# Minibinder mutations against a bacterial transcriptional regulator

The target is a bacterial transcriptional regulator, possibly a single domain of it.

Target sequence: MPKLDLSQIEPHIGSNYPAPFDTPCKARSGLRLSEAGEVTQFGANLMTLSPGAWSSQRHHHSTEDEIVMIISGHPTLYESSTGVPLSPGDVTVHPMGNGIGHHMKNETDADVIYLVVGGRNPETDSAVYPDIDLDLPANGTPDRIYQHKDGTPY

Starting binder: SEEERKKEKALRTASRLLAEALYIYVESKDYKKVSELLDRAEAIYRKYGNISIALALVVALKRRVAKKQ

Modelled complex:
């Protein structure tokens, strides 16, 4: 069916970050729309941040652009220590390769819901996490592995 | 208005219930408690209806939790 039944999509809860970096993302959940709809050229996720949750660790991508649209709630965007409060209907854009780490935090007492659309280049994309000892380097396969910044595994 | 304030308070309560359910799901895996919290959040979202995405997420989470029991 071309119209997705969102209630039938298997939810993703939390994150796949190694401990302790998963802690701020535990109240994050998402519906992977592109996978549910067999859309393959990009990823699209409908994300919910319960109060206190982060969208992710602060990061940037080498070959995957990202666009975010806020559907509900008021998250704060961080590209530096200074936050930018967002409202429903606001759009943020994060071009690949610009080296500017980003993430959002739900610092309110209501749910935040947003759509994120991004490139899907798992063989070539690297994600860099400026604040923590975590890297996700490209390895030429779709199965990337989190590691320490010195290249050793977790 | 008073009705808008009542709705906003209820929705904040639903958000806290959902957050608590997710933390319990991840940390203690008390799926019975998670299900109870999700039921309460669902009731609020159904009553105030204009947040169909949150309701769909809660329904999907209840399905996941039911498979764990």
């Amino acid at each position: 069916m071309p119209k997705l039944d969102l209630s039938q999509i298997e939810p993703h809860i939390g994150s796949n970050y190694p401990a302790p970096f998963d802690t701020p993302c535990k109240a994050r959940s998402g519906l992977r729309l592109s996978e549910a709809g067999e859309v393959t050229q990009f990823g699209a996720n409908l994300m919910t941040l319960s109060p206190g949750a982060w969208s992710s660790q602060r990061h940037h991508h080498s070959t995957e652009d990202e666009i975010v649209m806020i559907i509900s709630g008021h998250p704060t965007l961080y590209e530096s220590s200074t936050g930018v409060p967002l409202s429903p209907g606001d759009v943020t854009v994060h071009p690949m390769g610009n080296g500017i780490g980003h993430h959002m935090k739900n610092e309110t007492d209501a749910d935040v819901i947003y759509l994120v659309v991004g490139g899907r280049n798992p063989e070539t994309d690297s994600a860099v996490y400026p604040d923590i000892d975590l890297d996700l380097p490209a390895n030429g396969t779709p199965d990337r592995i989190y590691q320490h910044k010195d290249g050793t595994p977790y | 208005s008073e009705e808008e304030r009542k709705k906003e308070k209820a929705l904040r309560t639903a958000s806290r219930l959902l957050a608590e359910a997710l933390y319990i799901y991840v940390e203690s895996k008390d799926y019975k408690k998670v299900s109870e919290l999700l039921d309460r959040a669902e009731a609020i979202y159904r009553k105030y209806g204009n947040i169909s995405i949150a309701l769909a997420l809660v329904v999907a989470l209840k399905r996941r939790v039911a498979k764990k029991q």

All structures and effects on binding described here are computed predictions, not measurements.

## A60->E + R63->F

Binder residues A60 and R63 lie in helix 3, with no assignable contacts because the starting design docks uncertainly. The mutant underperforms it in silico. Docking stays uncertain, so no contact explains why.

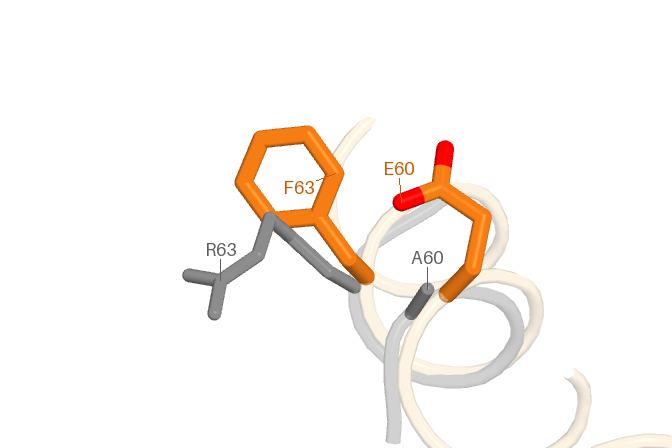
A60->E + R63->F, with old side chains gray, new ones orange and no target residue (blue in close-ups) near enough to draw. Dashes in these pictures mark polar contacts in a single prediction; the text follows the consensus of the predictions, so the two can differ.

## R63->E

This mutation reverses the charge at the same helix 3 position. It is predicted to impair binding. The placement remains unreliable and offers no explanation, and the starting design remains the template.

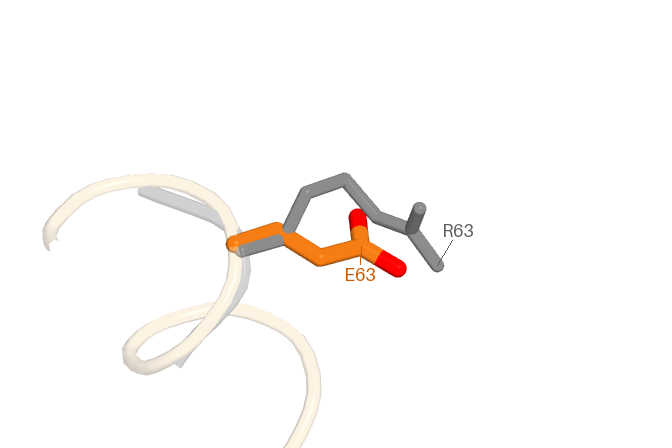
R63->E, with no target residue near enough to draw.

## R12->E + L61->F

Neither R12 in helix 1 nor L61 in helix 3 has a defined partner. Together the mutations are expected to help, and the mutant becomes the template. It docks convincingly, with F61 against target I13 and E12 against target D109. The aromatic ring may provide a hydrophobic anchor that outweighs the pairing of like charges, but neither mutation is tested alone.

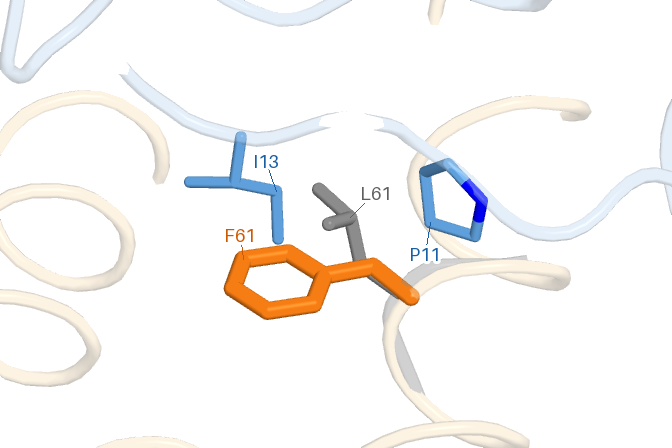
L61->F with target P11 and I13.

## S15->F + F61->G

In helix 1, S15 rests on target P51 and A110 and hydrogen-bonds to target D111, including its backbone. F61 covers target I13. The mutant underperforms badly in silico. Its placement becomes uncertain, plausibly because it gives up both a small hydrogen-bonding group and a hydrophobic contact.

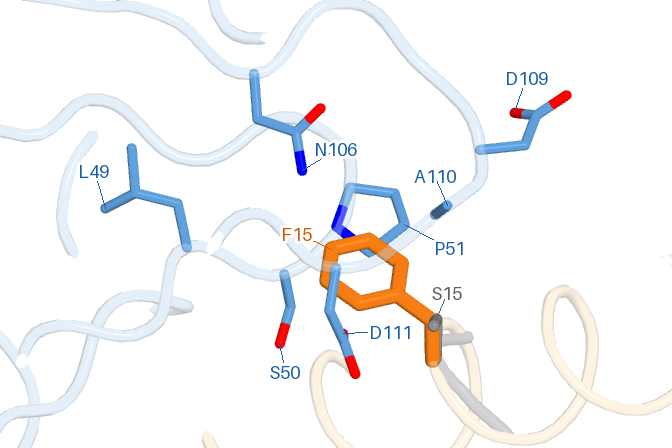
S15->F overlaid on the template's pose, near target P51, A110 and D111.

## V26->L

The binder's V26, in helix 1, lies against target K26. Leucine is predicted to improve binding greatly and is carried forward. It keeps that contact and also reaches target I13, so its extra length probably extends the hydrophobic patch shared with binder F61.

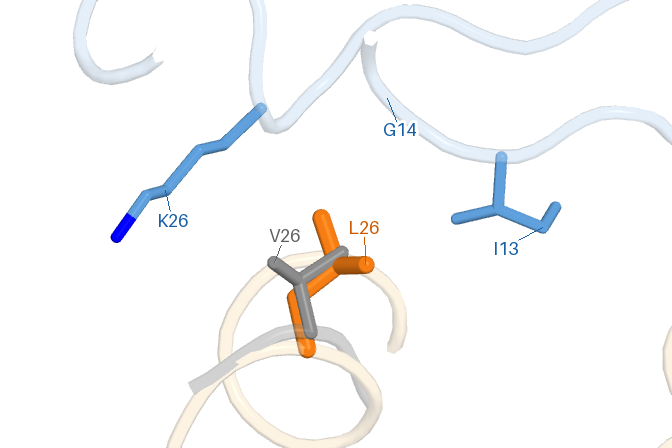
V26->L with target I13, G14 and K26.

## R16->N + L22->G + R63->Y

In helix 1, R16 has no stable partner, while L22 touches target I13 and A27. R63 lies along target Q8 and hydrogen-bonds to the backbone of target S7. The combination is expected to hurt severely. No reliable docking remains. Glycine may loosen the helix and tyrosine may forfeit the hydrogen bond, but their effects cannot be separated.

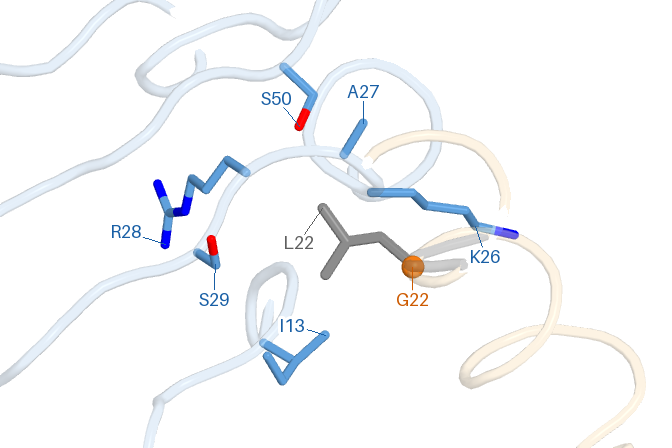
L22->G overlaid on the template's pose, near target I13, A27 and S29.

## L18->Y

L18, in helix 1, only grazes target T48, S50 and D111. Tyrosine is predicted to impair binding sharply. The binder no longer docks convincingly, which suggests too little room for a ring against these target strands. A light contact need not mean spare space.

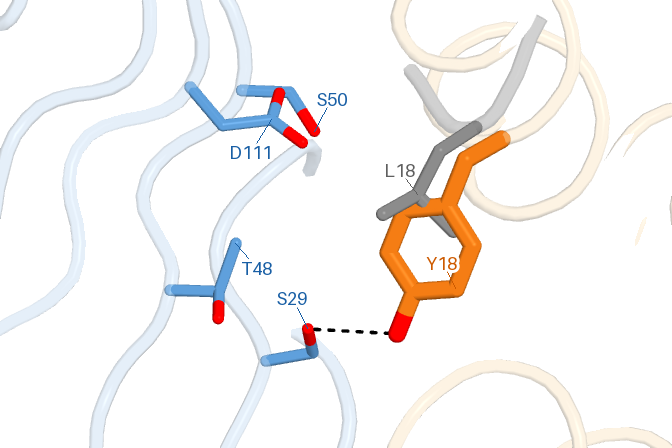
L18->Y with target S29, T48, S50 and D111.

## I51->H + A60->S

I51, in the loop before helix 3, brushes target I113, and A60 sits on target S7 and P11. This mutant outperforms the template in silico and replaces it. H51 has no persistent partner, and S60 retains the contact with target S7. A hydroxyl may suit the exposed backbone nearby, but the contacts do not clearly explain the gain.

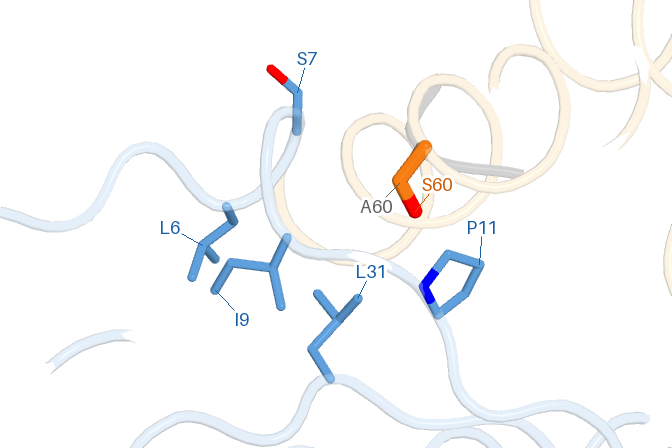
A60->S with target L6, S7, I9, P11 and L31.

## A56->S + L57->I

In helix 3, A56 nestles against target L6 and S7, and L57 against target S29, L31 and T48. These conservative mutations are expected to hurt badly. The docking turns uncertain. Serine adds polarity and isoleucine branches close to the backbone, either of which could disturb a snug fit.

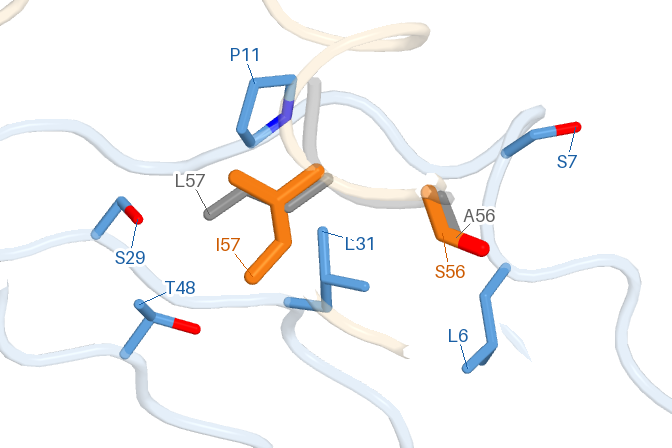
A56->S + L57->I with target L6, S7, S29, L31 and T48.

## L22->Y + H51->Y

L22 contacts target I13 and A27, while H51 has no regular partner. With two tyrosines, the mutant underperforms by a wide margin in silico. It has no dependable placement. Crowding at position 22 is plausible, though the loop mutation may contribute.

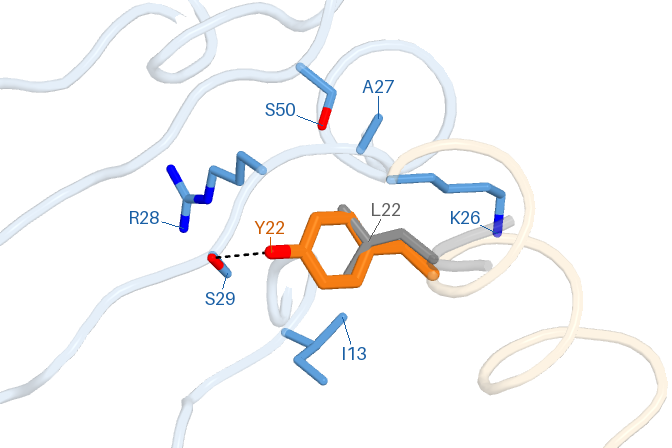
L22->Y with target I13, K26, A27 and S29.

## E27->D + A54->S

E27, in helix 1, forms a salt bridge with target K26, and A54, in helix 3, lightly touches target D111 and I113. The pair is predicted to improve binding and joins the template. Both positions keep their contacts, and binder L22 gains one with target S29. The helices may seat more closely, though neither mutation can be credited alone.

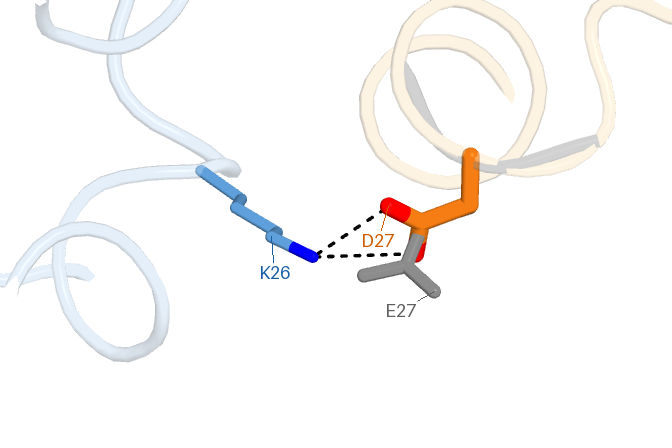
E27->D with target K26.

## R16->K

R16 still lacks a lasting target contact. Lysine is expected to make little difference, and the template keeps arginine. K16 reaches target D109 but forms no salt bridge, so this contact probably adds little.

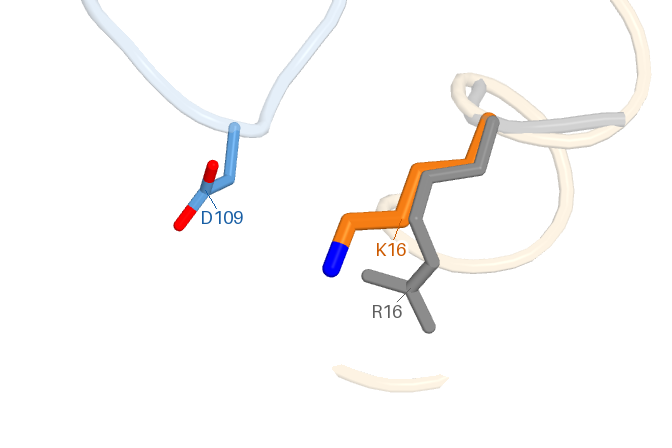
R16->K with target D109.

## E12->D + D27->P

E12 sits against the like-charged target D109, and D27 pairs with target K26. A large loss of binding is predicted. The mutant has no trustworthy placement. Proline removes the charge and tends to disrupt helices, making it the likelier cause, although the shorter acid at position 12 is not tested separately.

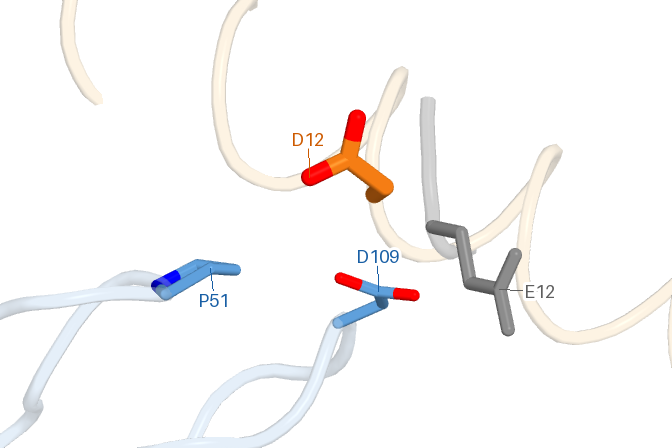
E12->D with target P51 and D109.

## R16->K + L57->N

R16 has no fixed partner, whereas L57 lies across target S29, L31 and T48. The mutant strongly underperforms in silico. K16 again meets target D109, and N57 trades leucine's packing for a hydrogen bond to target S29. Binder R64 gains packing against target E10, but binder L22 loses target S29. Since R16->K alone is neutral, L57->N is the likely cause in this template.

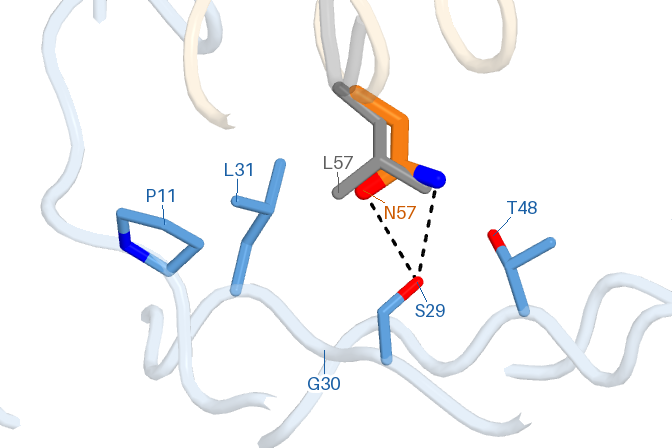
L57->N with target P11, S29, L31 and T48.

## L26->V + S54->A + A56->Q

L26 spans target I13 and K26, S54 skims target D111 and I113, and A56 meets target L6 and S7. These mutations are expected to hurt substantially. V26 loses target I13, A54 keeps its faint contacts, and Q56 adds a hydrogen bond to the backbone of target L6. Binder L22 also loses target S29. Undoing the favorable V26->L probably accounts for part of the loss.

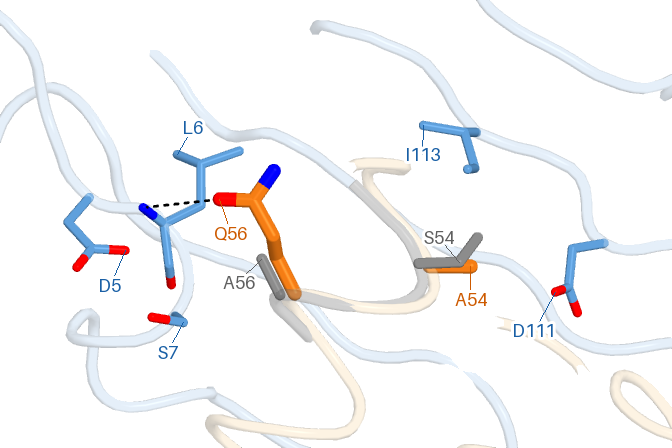
S54->A + A56->Q with target L6, S7, D111 and I113.

## L22->A + N50->G + R64->L

L22 touches target I13, A27 and S29, and the loop residue N50 has no stable partner. R64, in helix 3, forms a salt bridge with target E10 and both touches target P11 and hydrogen-bonds to its backbone. The mutant outperforms the template in silico, and all three mutations are kept.

A22 only brushes the target, G50 stays free, and L64 lies against target E10 and P11. Binder H51 gains target I113, L57 exchanges target L31 for P11, and S15 loses target A110. The binder appears to settle differently, perhaps helped by a smaller residue 22, a more flexible loop or nonpolar packing at position 64.

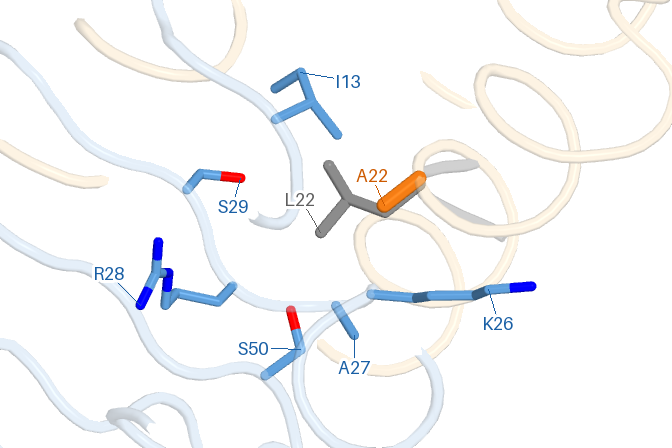
L22->A with target I13, K26, A27 and S29.

## L18->V + L57->N

L18 grazes target T48, S50 and D111, and L57 now rests on target P11, S29 and T48. Predicted binding is essentially unchanged, so the template stays. V18 brushes only target S50, and N57 again hydrogen-bonds to target S29. Binder S54 gains a hydrogen bond to target D111, while S60 gains target P11 but loses its bond to the backbone of target I9, and A56 loses target S7. These exchanges may balance out. The cost of N57 seems to depend on the surrounding residues.

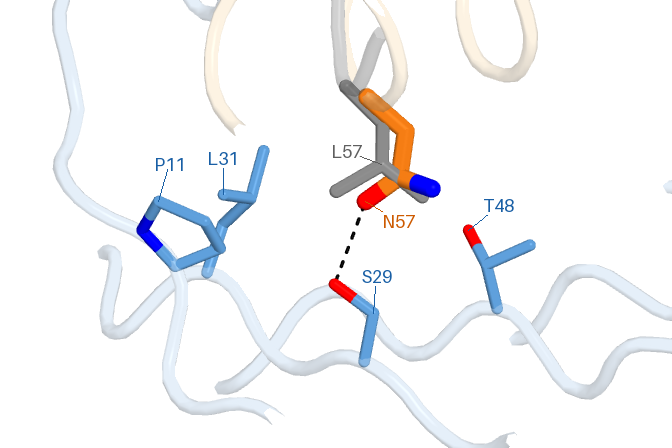
L57->N with target P11, S29, L31 and T48.

## S54->G + F61->W

S54 lightly contacts target D111 and I113, and F61 sits on target I13. The pair is predicted to impair binding severely and is not kept. G54 loses its contacts, while W61 reaches both target P11 and I13. Helix 1 changes partners: binder E12 leaves target D109 as R16 forms a salt bridge with it, and S15 loses target P51 as A19 gains it. The larger ring may displace the binder, or glycine may weaken helix 3.

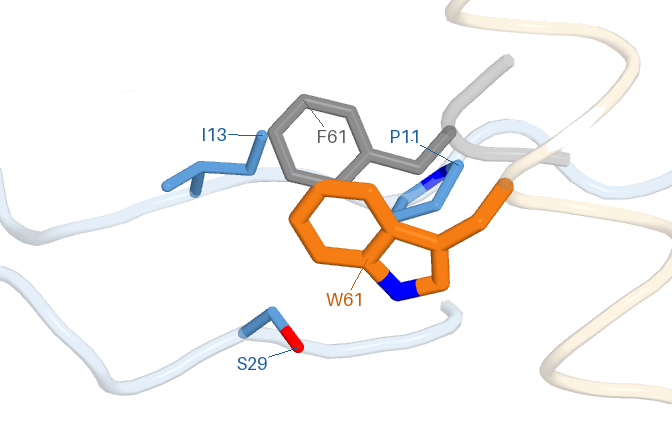
F61->W with target P11, I13 and S29.

## What the predictions favor

The best design is the template produced by L22->A + N50->G + R64->L. It docks convincingly and far outperforms the starting binder in silico.

Final binder: SEEERKKEKALETASRLLAEAAYIYLDSKDYKKVSELLDRAEAIYRKYGGHSISLALVVSFKRLVAKKQ

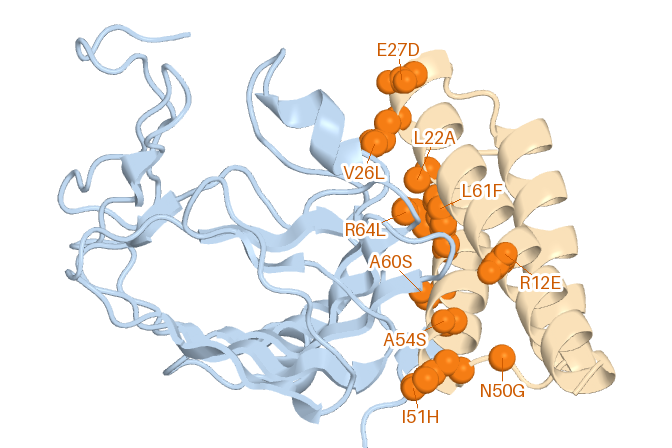
The final complex, with the target pale blue, the binder pale orange and mutated side chains as orange spheres.

The predictions favor hydrophobic cover for target I13, supplied by binder Y25, L26 and F61. Leucine over valine at position 26 is the clearest single gain. Helix 3 adds nonpolar packing, with I53 on target L46, I71 and I113, A56 on target L6 and S7, and L57 and L64 around target P11.

Polar groups complete the modelled interface. Binder S15 and Y45 hydrogen-bond to target D111, and S60 and R63 to the backbone of target I9 and S7, respectively. An acid at binder position 27 pairs with target K26, and binder K67 with target E10.

Tyrosine at position 18 is predicted to hurt on its own. Other choices to avoid, judged only from combinations, are large rings at 15 and 22, tryptophan at 61, and glycine or proline in the contacting helices. Replacing L57 with a polar residue is risky, since a new hydrogen bond does not reliably make up for lost packing.